The target is a response regulatory domain-containing protein from Pseudoalteromonadaceae: MSHTIVIVDDDEAILRALNRLLKADFILILFTNPLEAIKYAKENEIDLVISDLLMPNIDGLNLLEQFKQIQPDCSRMLLTGYADLETSKSAIKQNIAHLITSKPWDNFELVMLIRLLIENSCLRKKML

The starting binder is a nanobody (VHH): EVQLLESGGGLVQPGGSLRLSCAASGFDFDFYAMSWVRQAPGKGPEWVSGISGLGSIKYYADSVQGRFTISRDNSKNTLYLQMNSLRAEDTAVYYCARGGWPDRKISDSLWRKLSRGQGTLVTVSS

Co-folded model of the target and the binder:
């Protein structure tokens, strides 16, 4: 069963790179607009959302907060070229993000992290 | 169009309290982080506090940490700032702004583009 990953980044080059890395193993739904990603999540079950932190109007933390409300069992990851310690602590402590990692990435490490996050979301969905 | 209207300012003695409100309209309020920014007489704007769209994450400048509390009521499209233990250096015009926490100085360009209200004056004086 293929798992669904939503990826949100206003940089189309990042979206293309992640698509090439991940498309063989996962169903990828790519957005440059966070509002469209939120609309998608209201209608479609997902296993993982990956978001950039710094985006116009709706930043990645606010986006992941919305995803937590809409689909609390999905895994939530920030993939950003910018992070600060206080923002990272608050997002993890409040269970808004499960993982924060940087751009650029190592392909092998990123794929391994993604698989772990999806496994965690699958386990959460089985718990009732 | 985005509209933000601050209220609740006034004259208060040091150590006192005030609660500011900001009525928002013209956008989907719960989708946006909100901030309070203040500008003291003769000084540039200073970010004070921010809150995520659903209120799960709240931020404070070091100068107000532990004394101010940001909150929001998304059913009323209203942002709040509870200010306790007020000091003379808190005297400023306080603005409600759409957007998250800026972790650097507010530039003239950002200040002009920021969706913000007209402000409400807080004066802390004996």

Residues are numbered sequentially along each chain, not by an antibody scheme. Every structure and binding outcome here is computed, and none has been measured.

The site centres on a target helix bearing N62, E65, Q66 and Q69. Binder residues S52 to S56, in CDR2, surround target E65 with hydrogen bonds, mostly through their backbone, while CDR1 reaches target L35, N57, I58, N62 and Q66. Each variant is made from and compared with the working design, the best sequence so far.

## Variant 1: I57L

Binder I57, in CDR2, rests against target I96. Replacing it with leucine is predicted to strengthen binding, and I57L enters the working design. The leucine keeps that contact and also reaches target L61, S90 and Q94. The two side chains are isomers, so the gain probably comes from shape: moving the branch one carbon outward may fit this partly hydrophobic surface better.

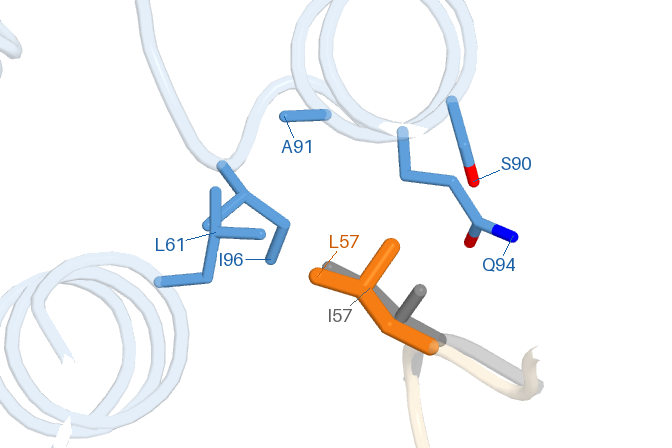
I57L is shown with the old side chain in gray, the new one in orange, and target L61, S90, A91, Q94 and I96 in blue. These views use one predicted model apiece and draw its polar contacts as dashes; the text counts only contacts that most of the models share.

## Variant 2: Y32H/L54Y

Binder Y32, in CDR1, lies against target loop residues N57 and I58. Binder L54, in CDR2, covers target E65, Q66 and Q69 and makes a backbone hydrogen bond to E65. Introducing histidine and tyrosine, respectively, is predicted to be strongly deleterious, so the working design stands. The binder can no longer be placed reliably. A smaller ring at 32 or a bulkier side chain at 54 could be responsible, but their effects cannot be separated.

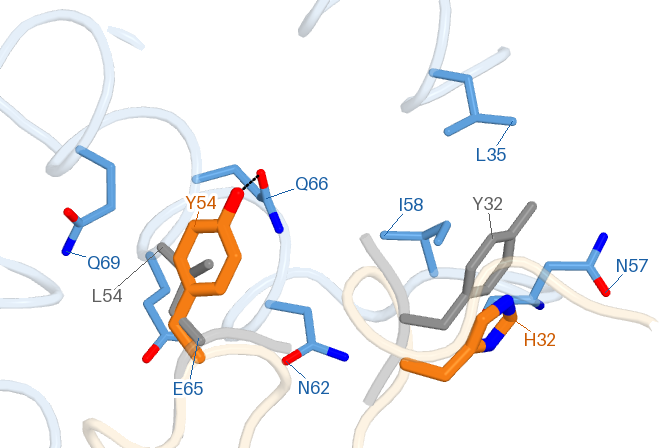
Y32H/L54Y appears with target residues including N57, I58, E65, Q66 and Q69.

## Variant 3: Y32S/G55A

Serine removes the binder ring that meets target N57 and I58, while alanine adds a methyl group to binder G55, whose backbone bonds to target E65. Predicted binding weakens sharply, and neither substitution is kept. No dependable model of the complex emerges. Lost aromatic packing is one plausible cause, and strain in a turn that may need glycine is another.

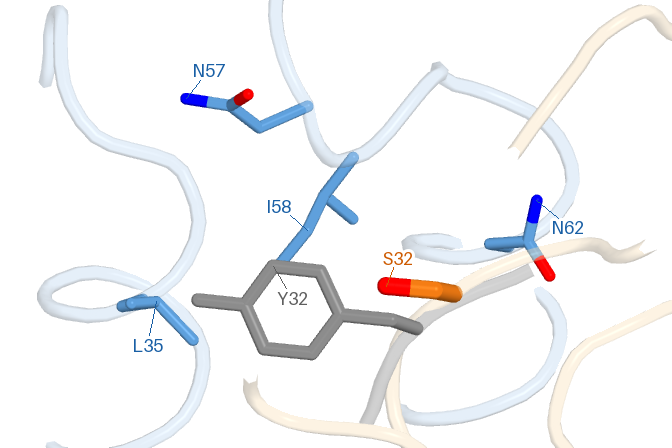
The Y32S substitution is shown near target L35, N57, I58 and N62.

## Variant 4: L54T

Here binder L54, which lies across target E65, Q66 and Q69, changes alone. Threonine is predicted to weaken binding greatly, and the working design retains leucine. The new contacts are uncertain. Being shorter, polar and branched next to the backbone, threonine probably cannot cover the same stretch of helix.

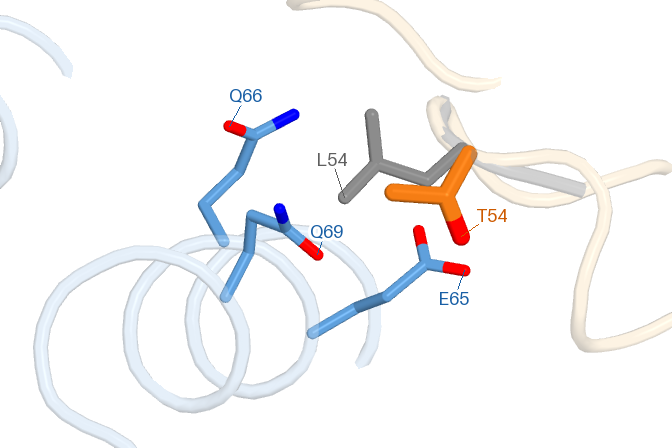
L54T is laid onto the working design's pose beside target E65, Q66 and Q69.

## Variant 5: L54N

Asparagine branches at the same carbon as leucine, but puts an amide where binder L54 meets target E65, Q66 and Q69. This substitution is predicted to be highly deleterious and is set aside. Although no trustworthy pose remains to inspect, the result suggests that a similar outline is insufficient. Glutamate and glutamine have nonpolar methylene groups, which may favor a hydrocarbon neighbour.

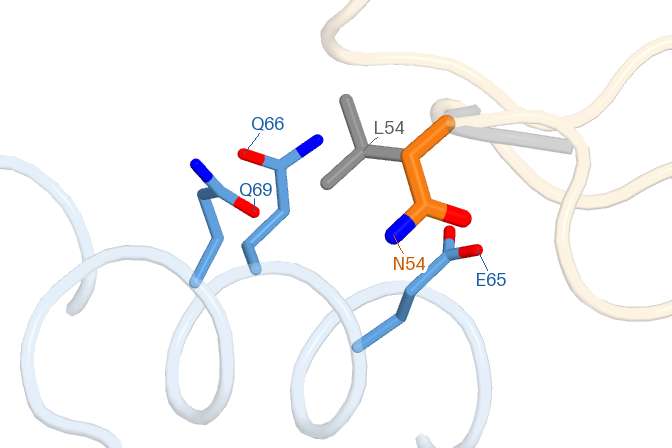
L54N is superimposed on the working design's pose, with target E65, Q66 and Q69.

## Variant 6: S56H

Binder S56, in CDR2, hydrogen bonds to target E65 through both backbone and side chain, and sits against E65 and I96. Histidine is predicted to be neutral, so serine stays. The new residue preserves the interactions with target E65, loses the I96 contact and adds a backbone hydrogen bond with Q94. These changes may roughly cancel.

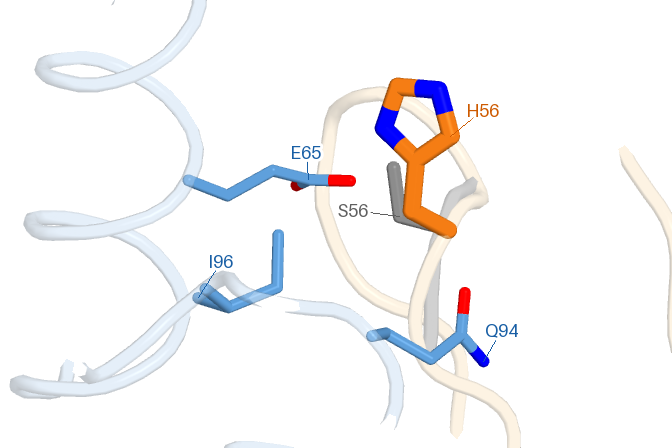
S56H is drawn with target E65, Q94 and I96.

## Variant 7: G53F

The backbone of binder G53, in CDR2, hydrogen bonds to target N62 and E65. With phenylalanine here, binding is predicted to weaken severely, and glycine is retained. The modelled binder has no well-defined position. A large ring probably lacks room where the loop approaches the helix so closely.

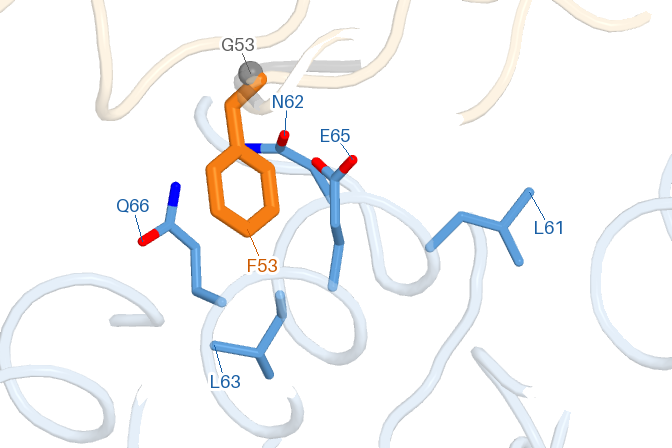
G53F is overlaid on the working design's pose among target L61, N62, L63, E65 and Q66.

## Variant 8: L54Q

Glutamine offers a longer polar replacement for binder L54 in its contact with target E65, Q66 and Q69. The predicted effect is strongly deleterious, leaving the working design unchanged. Again the interface cannot be modelled with confidence. Since threonine, asparagine and glutamine differ in reach yet fare alike, the loss of hydrophobic character is the likeliest shared cause.

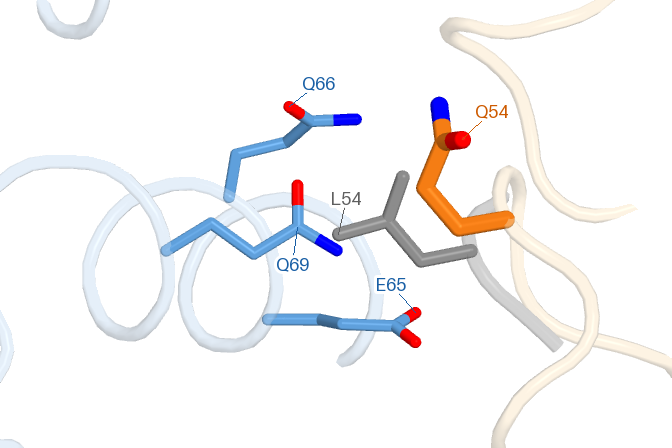
L54Q is shown alongside target E65, Q66 and Q69.

## Variant 9: D103M

Binder D103, in CDR3, only grazes target Y82. Methionine is predicted to be beneficial, and D103M joins I57L in the working design. The new side chain settles against Y82 and the target's own L54, both in loops. A flexible, nonpolar chain plausibly suits these aromatic and aliphatic neighbours better than a short carboxylate, which is costly to remove from water.

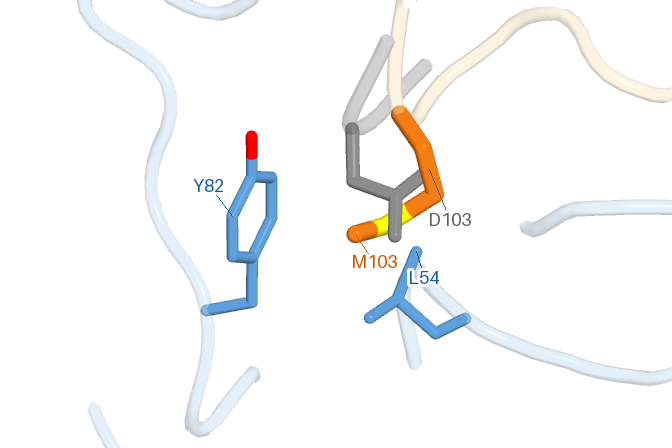
D103M appears next to target L54 and Y82.

## Variant 10: L54T/L57I

Threonine replaces binder L54 over target E65, Q66 and Q69, while binder L57, which touches target L61, S90, Q94 and I96, reverts to isoleucine. Together they are predicted to weaken binding greatly, so both leucines stay. No contacts can be assigned reliably. The outcome agrees with the separate comparisons at these positions and suggests that binder M103 cannot compensate for the pair.

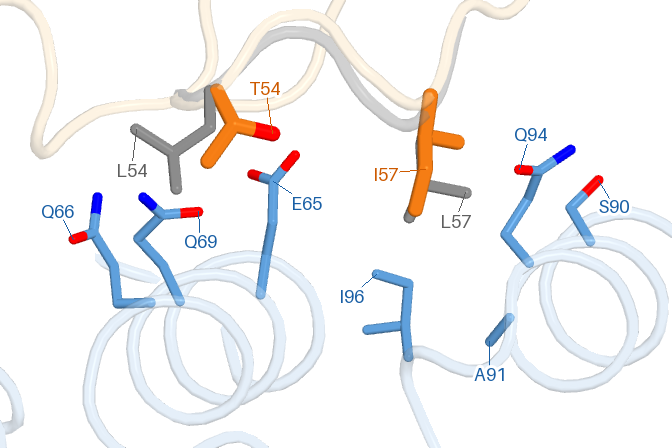
L54T/L57I is laid onto the working design's pose, with target residues including E65, Q66, Q69, S90 and I96.

## Variant 11: Y59D

Binder Y59, in CDR2, leans on target E86, T87 and S90. Aspartate leaves predicted binding about the same and is not carried forward. It keeps only a marginal contact with target T87, while binder P102 gains one with target L61. Either the tyrosine contributes little, or the new CDR3 contact offsets its loss.

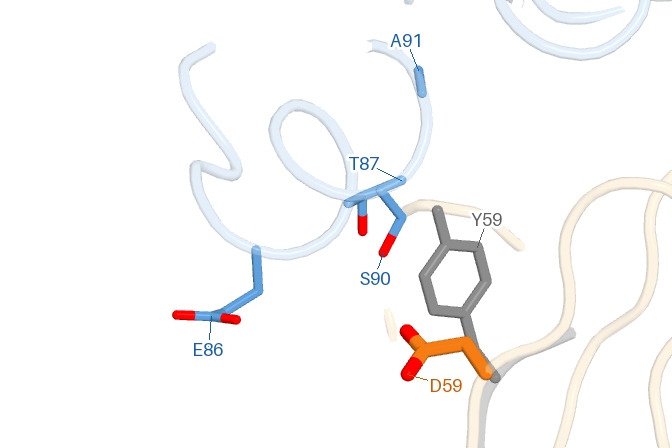
Y59D is shown with target E86, T87, S90 and A91.

## Variant 12: Y32R/A33L

In CDR1, arginine replaces binder Y32 beside target N57 and I58, and leucine replaces binder A33, which just brushes target D59 and N62. The combination is predicted to be severely deleterious and is dropped. How this variant would sit on the target is unclear. Arginine may be a poor substitute for the ring, or leucine may crowd the interface, but neither effect is isolated.

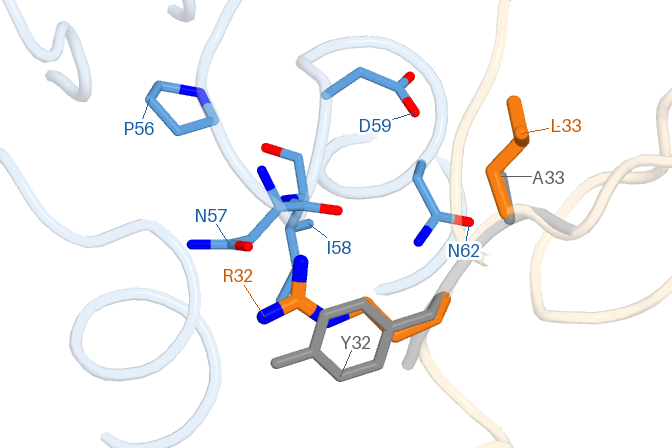
Y32R/A33L is superimposed on the working design's pose near target P56, N57, I58, D59 and N62.

## Variant 13: S52R/G53I

Binder S52 hydrogen bonds to target E65, and the adjacent G53 backbone bonds to target N62 and E65. Changing them to arginine and isoleucine is predicted to weaken binding drastically, so the working design holds. No convincing pose is found. Arginine could in principle pair with glutamate, but the added bulk at one or both positions probably disrupts the loop's close fit.

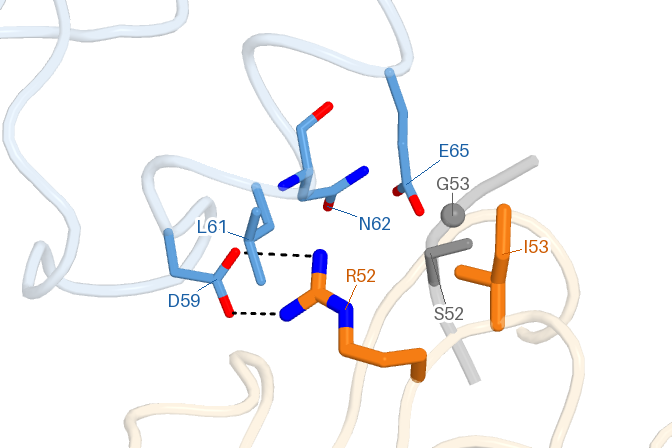
S52R/G53I is drawn with target D59, L61, N62 and E65.

## Variant 14: G53Y

Tyrosine places a hydroxyl-bearing ring at binder G53, whose backbone engages target N62 and E65. A large loss of binding is predicted, and glycine remains. The binder's placement is again uncertain. As with phenylalanine, the likely difficulty is crowding, though a backbone conformation that favors glycine would also explain both results.

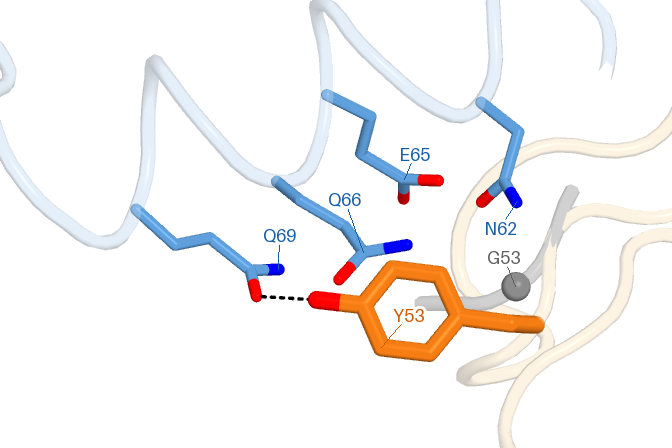
G53Y appears beside target N62, E65, Q66 and Q69.

## Variant 15: F31L/Y59L

Binder F31, in CDR1, contacts target L35 and Q66 and makes a backbone hydrogen bond to N62, while binder Y59 rests on target E86, T87 and S90. Leucine at both positions is predicted to strengthen binding, and the pair enters the working design.

Binder L31 retains just the backbone bond, and L59 only skims target T87 and S90. Elsewhere, binder P102 gains contact with target L61, while binder S56 and L57 lose their packing against target E65 and Q94, respectively. These changes, mostly losses, do not explain the improvement, and neither substitution can be credited alone.

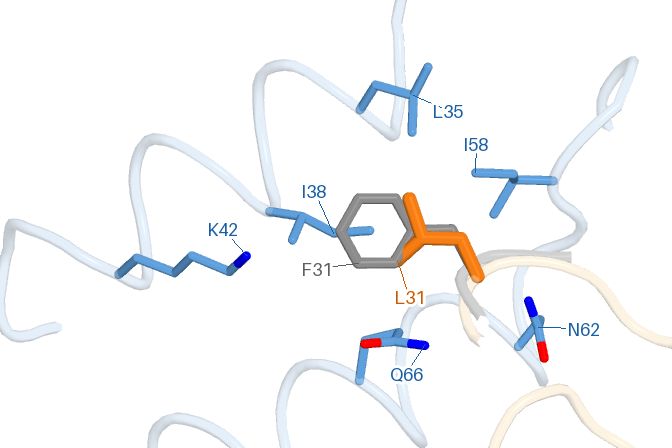
The F31L substitution is shown with target L35, I38, K42, I58, N62 and Q66.

## What the target wants from a binder

The best design carries F31L/I57L/Y59L/D103M and is predicted to bind far better than the start, with a confidently modelled interface. Its sequence is: EVQLLESGGGLVQPGGSLRLSCAASGFDFDLYAMSWVRQAPGKGPEWVSGISGLGSLKLYADSVQGRFTISRDNSKNTLYLQMNSLRAEDTAVYYCARGGWPMRKISDSLWRKLSRGQGTLVTVSS

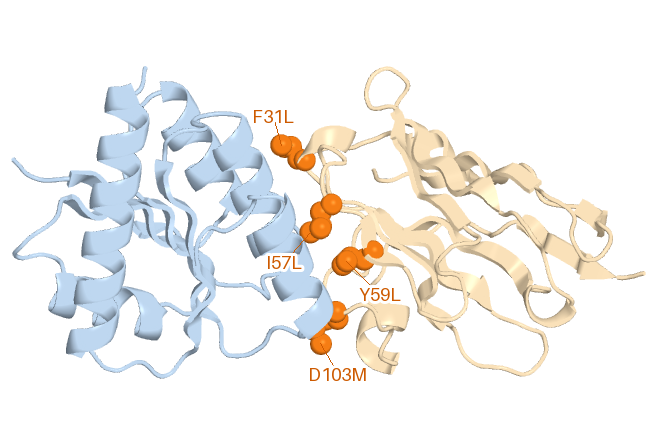
The final complex is shown with the target in pale blue, the binder in pale orange and the side chains of F31L/I57L/Y59L/D103M as orange spheres.

The predictions favor a compact CDR2 loop in which binder residues 52 to 56 hydrogen bond to target E65. They call for glycine at 53 and hydrophobic leucine at 54, whereas 56 accepts serine or histidine. Keeping binder Y32, A33, S52 and G55 is prudent, although the evidence for each comes only from paired substitutions.

Around this core, the predictions reward well-fitted nonpolar side chains: leucine at binder 57 beside target S90 and I96, and methionine at binder 103 against target L54 and Y82. Binder positions 31 and 59 need not be aromatic, and leucines there are favored as a pair. In the final model, CDR3 adds untested support, with W101 hydrogen bonding to target D59, P102 nestling against target L53, L54, D59 and L61, and R104 forming a salt bridge with target E86.

The changes that the predictions most clearly disfavor are bulky side chains at binder position 53 and polar replacements for binder L54.